User: The target is a bacterial type II toxin-antitoxin system HicB family antitoxin: MPDLPAYAYRTSWSDRDGECVATCDEIPGLSGLAPTPGRAIEELEVTIRAWLDYLAAHGLPVPPPSAVPFRRHER
The starting antibody Fv is: VH: EVQLQESGPGLVQPSQSLSITCTVSGFLLSYYFIHWVRQSPGKGLEWLGVISNDGDNQYNAAFISRLSISKDNSKSQVFFKMNSLQTNDTAIYFCVRLDLSRIAFDYWGQGTLVTVSA VL: DVLMTQTPLSLPVSLGDQASISCRSSQTLLDDYGFHAVEWYLQKPGQSPKLLIYKGSKRASGVPDRFSGSGSGTDFTLKISRVEAADLGVYYCFQNLHLPHTFGGGTKLEIK

The predicted pose of the binder on its target:
């Protein structure tokens, strides 16, 4: 399977669901839920792959990553 | 308390344009796609088109020449416009939320009946 | 366009019966991830359709486990293990893999 775009992942704990929630900044409507942050990211990535295929089937643009590739913090 | 509510004209004359406003609450339009579906006795349920969370469109090819969908995220409103109506465009028109994770229509508006009659 | 053919058009039942509704597509609905891009909706009289099943077999939130979806490729089935009065209405299958997306013609579940 091709590599996903370098999306910006975030994880947090949901007290209501008793699970970790993973999201990405570029596609705010997607989430992955699992007992641990690493598993939540894995679930999110499955969802992202299916979603990008859906966008392609609709002729809709794939969101580009918002993060700049590795940058030195000094200018 | 996700809700979608269509507001349309009710009666339209042939050859005129149709405008429907879908007002949403309980979610942000920047997080979800909104699809449009209509239901008629002759053709049942028909998918018409979609506006993405980012405002991009895709339309059913049968309608693409006369259909446009737009939105205003800040007003939580989606606008459906279709030109050159004929009597066979009489239907109940729905705006419908697509959940991106499930890739399924998880919430439908109540629908608005549009009658095209001379 | 992908044709979605539902059978039967009308399904009379007694309460407590098992019901089975078929949907056949003119093209495969298997996606690259092993899920089927098929959904089932119930429209009760005077209401909008409501999602029951997505990805071929997954139940939507709040849908009782007496509803199950199955099938592969081009042949899909919705089963209701014990029909209740709240289950009466028209069931639609829907494909969301190919443009334009298309619905089946509906199956009316009604009391004998």
How does it sit?

Model: Every structure and outcome here is computed, with nothing made or measured. Numbering is sequential along each chain.

VH Phe33, Leu98 and Ile103 gather around Trp51 and Tyr54 on a target helix. Other VH residues reach the target loops at Pro28 to Ser31 and around Pro61. VL meets the helix at Arg49, Ala50, Asp53 and His58.

User: What does VH Phe33 to Asp do?

Model: This CDR-H1 ring rests against the target's Trp51, Tyr54, Leu55 and Leu60. The calculation strongly disfavors the mutation, and no reliable pose emerges. A short, charged side chain probably cannot replace a ring in such hydrophobic surroundings.

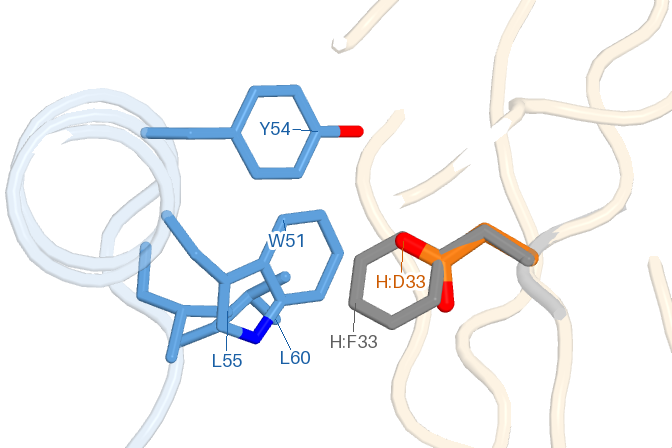
VH Phe33 to Asp beside Trp51, Tyr54, Leu55 and Leu60, with the old side chain gray, the new one orange and target residues blue. The close-ups each come from a single predicted structure, whose polar contacts are dashed; the discussion ignores those that don't recur across predictions.

User: What about VH Gln58 to Leu with VH Leu98 to Gly?

Model: Gln58, in CDR-H2, lies against the target's His58 and hydrogen-bonds to its backbone. Leu98, in CDR-H3, touches Trp51 and Tyr54. The pair is heavily disfavored, leaving the binder's placement uncertain. Losing either the hydrogen bond or the hydrophobic packing could be responsible.

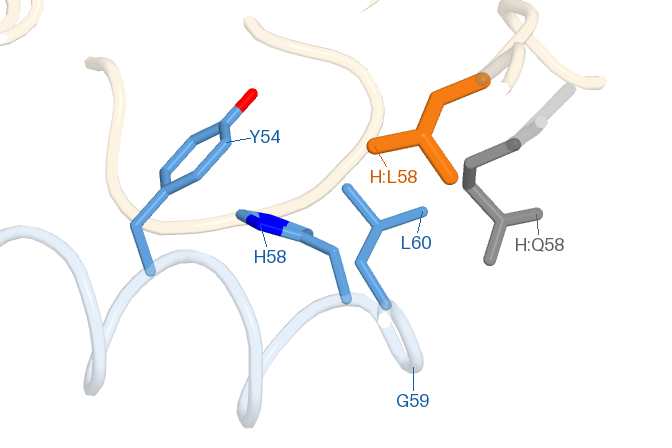
VH Gln58 to Leu, with target Tyr54, His58, Gly59 and Leu60.

User: And VH Asp56 to Glu with VH Ser101 to Tyr?

Model: Asp56, in CDR-H2, leans on the target's Pro61, while Ser101, in CDR-H3, hydrogen-bonds to the backbone of Ser31. This round is strongly disfavored by the calculation. Without a dependable pose, crowding by the larger side chains is only a guess.

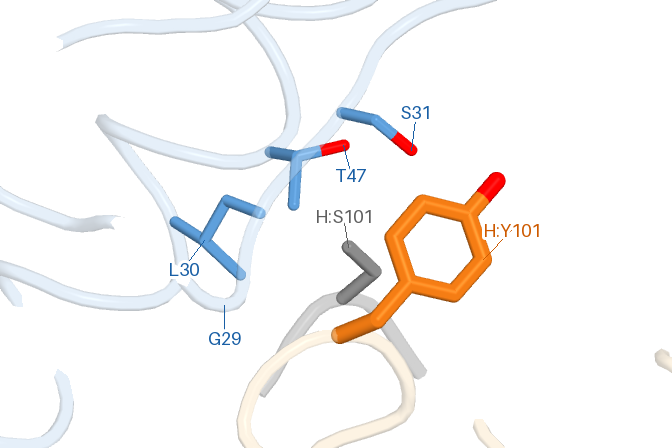
VH Ser101 to Tyr, with target Gly29, Leu30, Ser31 and Thr47.

User: How do VL Asp32 to Asn and VL Leu97 to Arg fare?

Model: Asp32, in CDR-L1, sits near the target's similarly charged Asp53. Leu97, in CDR-L3, grazes Ala57. The calculation favors the pair, which becomes the parent.

Asn32 now touches and hydrogen-bonds to Asp53, and Arg97 forms a salt bridge with it. VH Gln58 gains contact with Leu60, while VL Tyr33 loses its hydrogen bond to the Arg49 backbone. Trading repulsion for attraction likely explains the gain, though neither mutation can be credited alone.

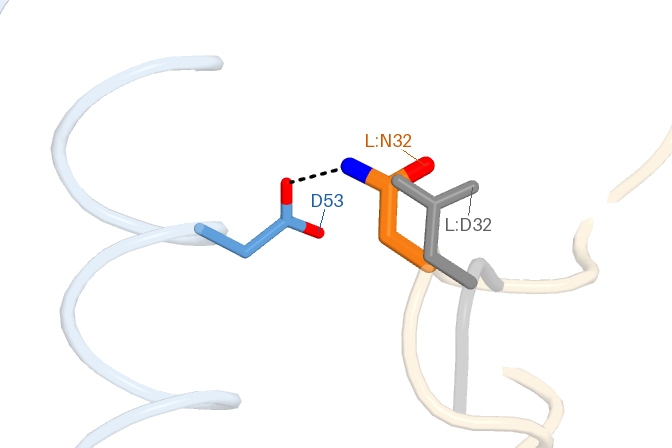
VL Asp32 to Asn, with target Asp53.

User: What happens with VH Ser101 to Asn?

Model: The serine hydrogen-bonds to the target's Ser31 backbone. Asparagine is favored by the calculation and carried forward. It keeps that bond, adds one to the Ser31 side chain, and settles against Leu30 and Thr47. The amide seems to offer extra reach while remaining compact.

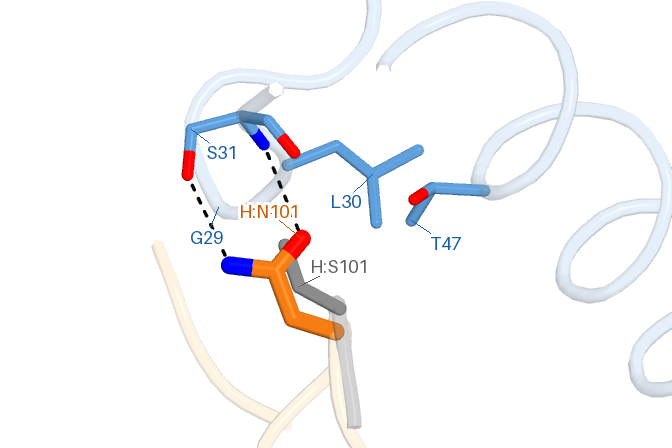
VH Ser101 to Asn, with target Gly29, Leu30, Ser31 and Thr47.

User: Suppose VH Leu98 goes to Gly, VL Phe35 to Leu and VL Arg97 to Val?

Model: Leu98 meets Trp51 and Tyr54, Phe35 in CDR-L1 has no lasting target contact, and Arg97 pairs with Asp53. The combination is sharply disfavored. Neither Gly98 nor Leu35 holds a contact, and Val97 only brushes His58. The lost packing and salt bridge are both plausible causes.

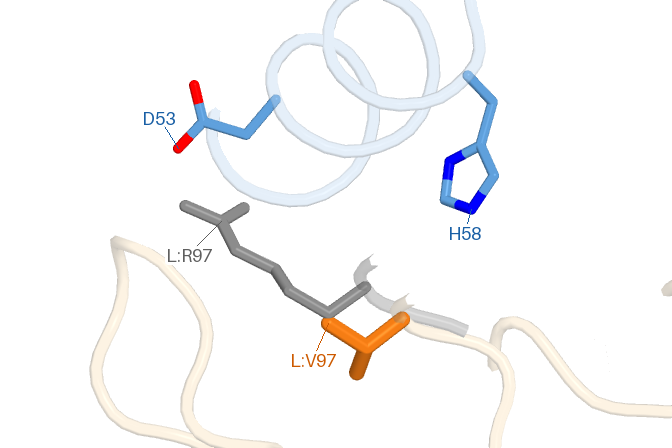
VL Arg97 to Val, with target Asp53 and His58.

User: How about VH Tyr31 to Asp, VH Asn101 to Tyr and VL Leu99 to Met?

Model: Tyr31, in CDR-H1, covers the target's Pro28. Asn101 bonds to Ser31 and touches Leu30 and Thr47, and Leu99, in CDR-L3, rests on His58. The calculation disfavors these by a wide margin.

Asp31 and Met99 keep their partners, but Tyr101 retains only Thr47. VH Leu100 loses Gly29, while VH Gln58 gains a bond to the Gly59 backbone. Tyrosine may be too bulky for the bonding at Ser31, although it never appears alone.

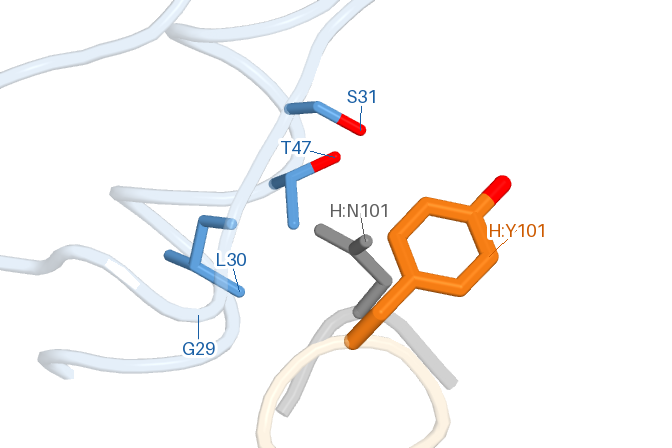
VH Asn101 to Tyr, with target Gly29, Leu30, Ser31 and Thr47.

User: And VH His35 to Leu with VH Ile103 to Val?

Model: His35, in CDR-H1, initially hydrogen-bonds to the target's Tyr54 but only skims it in this parent. Ile103, in CDR-H3, fits against Ala50, Trp51 and Tyr54. The pair is strongly disfavored. Leu35 has no stable contact, and Val103 no longer reaches Ala50. These modest losses may not explain the whole drop, as His35 could also support the binder's loops.

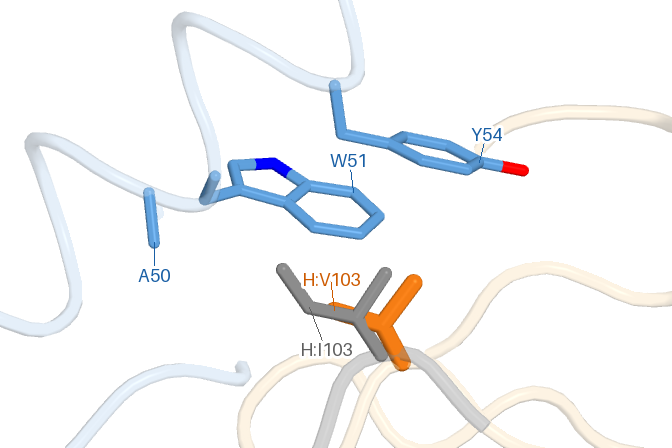
VH Ile103 to Val, with target Ala50, Trp51 and Tyr54.

User: What comes of VH Asn57 to Phe, VH Asn101 to Thr and VL Leu99 to Gln?

Model: Asn57, in CDR-H2, grazes Leu60. Asn101 meets Leu30, Ser31 and Thr47, and Leu99 touches His58. The calculation is essentially indifferent, so the parent stays. Phe57 finds no steady partner, and Gln99 keeps His58. Thr101 touches Thr47 and hydrogen-bonds to the Gly29 and Ser31 backbones, suggesting that another compact polar residue can serve here.

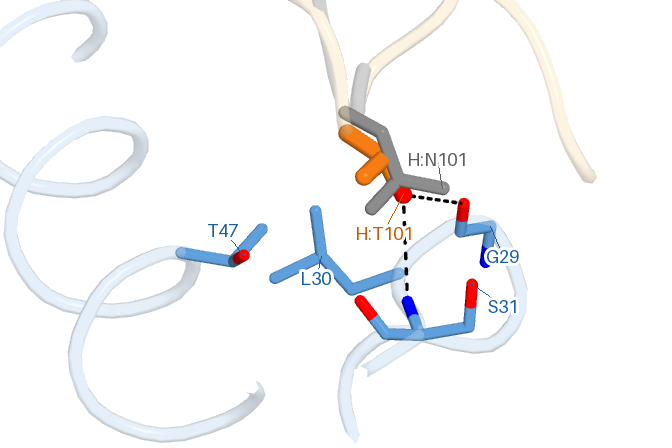
VH Asn101 to Thr, with target Gly29, Leu30, Ser31 and Thr47.

User: What does VH Tyr31 to Ser do?

Model: The tyrosine lies against the target's Pro28. Serine is disfavored by the calculation. It makes only glancing contact with Pro28 and Gly29, probably lacking the broad face an aromatic ring offers proline.

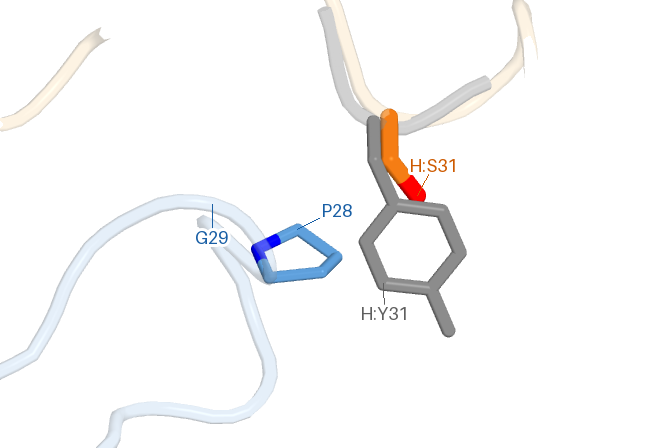
VH Tyr31 to Ser, with target Pro28 and Gly29.

User: What about VH Gln58 to Lys, VH Leu100 to Gly and VL Asn96 to Ser?

Model: Gln58 bonds to the target's His58 backbone and touches Leu60. Leu100, in CDR-H3, contacts Gly29, Leu30 and Trp51, while Asn96, in CDR-L3, brushes Tyr54 and His58. Favored by the calculation, this set becomes the parent.

Lys58 lies along Gly59 and Leu60 and hydrogen-bonds to the Gly59 backbone. The Ser96 backbone bonds to His58, while Gly100 only skims Leu30, Thr47 and Trp51. The new contacts may outweigh the lost packing, or glycine may let the loop settle better.

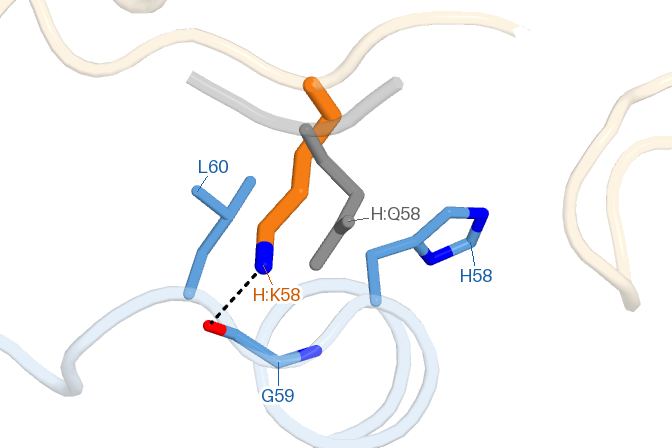
VH Gln58 to Lys, with target His58, Gly59 and Leu60.

User: And VH Tyr31 to Ser together with VH Phe33 to Asp?

Model: Tyr31 covers Pro28, and Phe33 meets Trp51, Tyr54, Leu55 and Leu60. The calculation heavily disfavors the pair and yields no trustworthy pose. Each was disfavored alone on an earlier parent, and the intervening gains apparently cannot compensate for losing both rings.

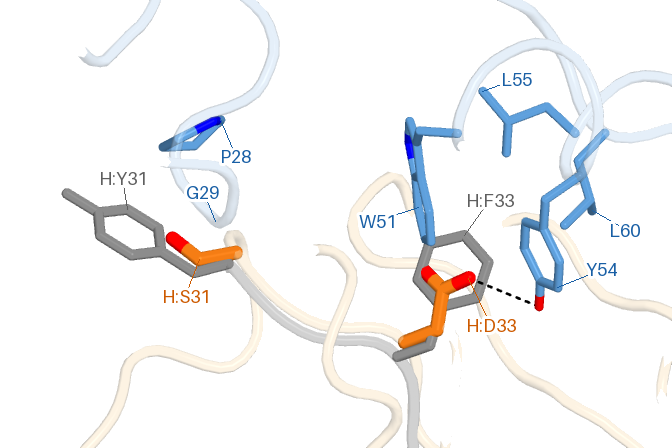
VH Phe33 to Asp and Tyr31 to Ser, with target Pro28, Gly29, Trp51, Tyr54, Leu55 and Leu60.

User: How do VH Tyr32 to Phe and VL His36 to Asp fare?

Model: These sit in CDR-H1 and CDR-L1, and neither has a persistent target contact. The round comes out about level, leaving the parent in place. The replacements also stay off the target, which probably explains the tolerance.

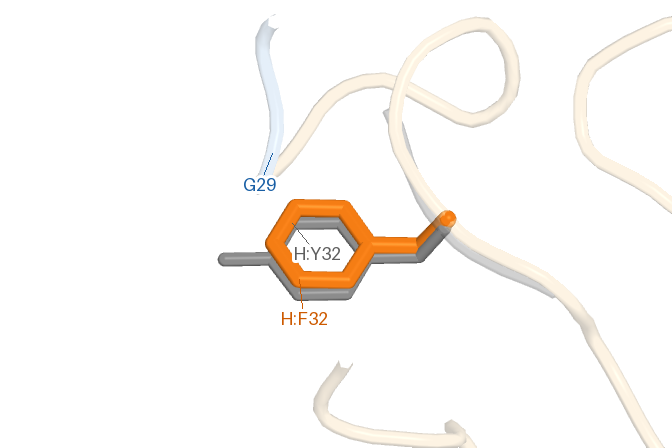
VH Tyr32 to Phe, with target Gly29.

User: Suppose VH Ser30 goes to Thr, VH Leu98 to Phe and VH Ile103 to Leu?

Model: Ser30, in CDR-H1, has no steady partner. Leu98 and Ile103 share Trp51 and Tyr54, with Ile103 also reaching Ala50. The set is neither favored nor disfavored, and is not kept.

Phe98 and Leu103 preserve those contacts, and Thr30 grazes Pro28. VH Asn101 trades its Ser31 side-chain bond for one to the Gly29 backbone. The patch seems to accept different hydrophobic shapes that keep it covered.

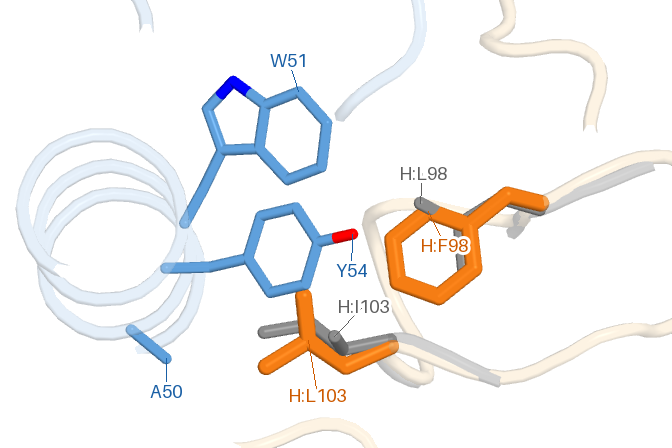
VH Ile103 to Leu and Leu98 to Phe, with target Ala50, Trp51 and Tyr54.

User: What happens with VH Phe33 to Met and VH Gly100 to Arg?

Model: Phe33 spans Trp51, Tyr54, Leu55 and Leu60, while Gly100 lightly touches Leu30, Thr47 and Trp51. This pair is strongly disfavored by the calculation. Met33 loses Leu55 but keeps the rest. Arg100 bonds to the Pro28 backbone and presses against Leu30 and Trp51. The missing ring, a charge beside hydrophobic residues, or both could be the cost.

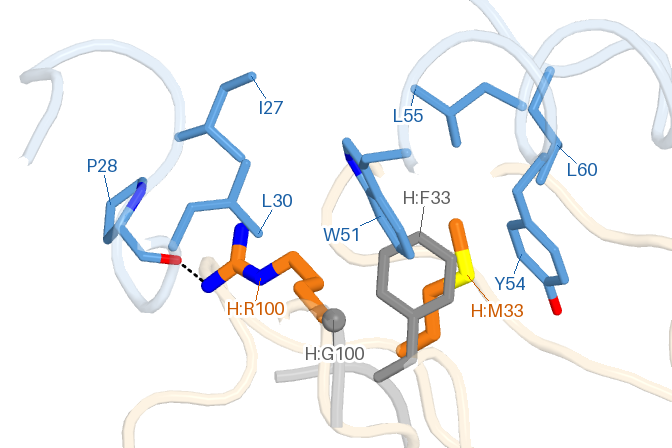
VH Phe33 to Met and Gly100 to Arg, with target Pro28, Leu30, Trp51, Tyr54, Leu55 and Leu60.

User: And VH Tyr32 to Leu, VH Phe33 to Val and VL Asp31 to Lys?

Model: Tyr32 has no lasting contact, Phe33 fills its hydrophobic patch, and Asp31, in CDR-L1, lies near the target's negative Asp53. The calculation sharply disfavors the combination.

Lys31 forms a salt bridge with Asp53 and Leu32 stays off the target, but Val33 keeps only Trp51. VH Lys58 stops resting on Gly59 and Leu60, VH Ser52 picks up Leu60, and VH Asn101 again trades its Ser31 side-chain bond for the Gly29 backbone. The lost packing likely outweighs any benefit from lysine.

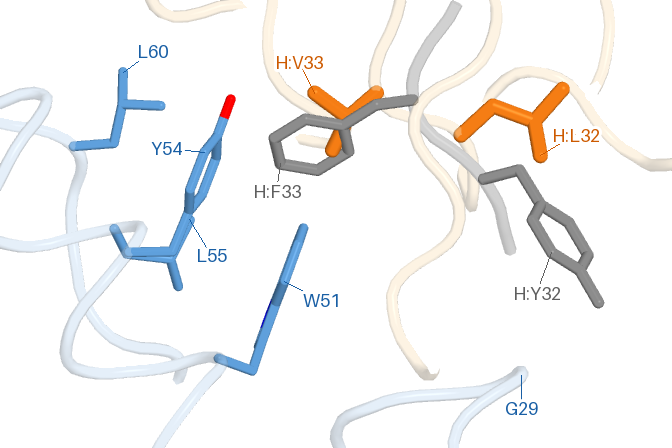
VH Phe33 to Val and Tyr32 to Leu, with target Gly29, Trp51, Tyr54, Leu55 and Leu60.

User: Which design is best overall?

Model: The parent carrying VH Lys58, Gly100 and Asn101 with VL Asn32, Ser96 and Arg97. It is strongly favored over the start and has a confidently predicted interface.

Its sequence is: VH: EVQLQESGPGLVQPSQSLSITCTVSGFLLSYYFIHWVRQSPGKGLEWLGVISNDGDNKYNAAFISRLSISKDNSKSQVFFKMNSLQTNDTAIYFCVRLDGNRIAFDYWGQGTLVTVSA VL: DVLMTQTPLSLPVSLGDQASISCRSSQTLLDNYGFHAVEWYLQKPGQSPKLLIYKGSKRASGVPDRFSGSGSGTDFTLKISRVEAADLGVYYCFQSRHLPHTFGGGTKLEIK

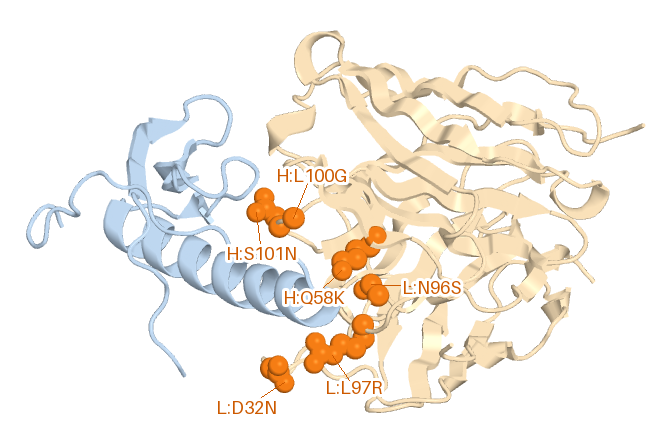
The final complex, with the target pale blue, the binder pale orange and side chains that differ from the start as orange spheres.

User: What does this target want from a binder?

Model: The predictions favor hydrophobic coverage of its Trp51 and Tyr54, using Phe at VH 33 and substantial nonpolar side chains at VH 98 and 103. They also favor a ring at VH 31 against Pro28, and a compact hydrogen-bonding residue at VH 101 facing Ser31.

The target's Asp53 is predicted to suit neutral polar or positive partners, as with VL Asn32 and Arg97. Around its His58 to Leu60, the favored design uses VH Lys58, the VL Ser96 backbone, and VL Leu99 and His101.

The clearest things to avoid are Asp at VH 33 and Ser at VH 31. Met or Val at VH 33, Gly at VH 98, Arg at VH 100, Tyr at VH 101 and Val at VH 103 are also suspect, though each appears only within disfavored combinations.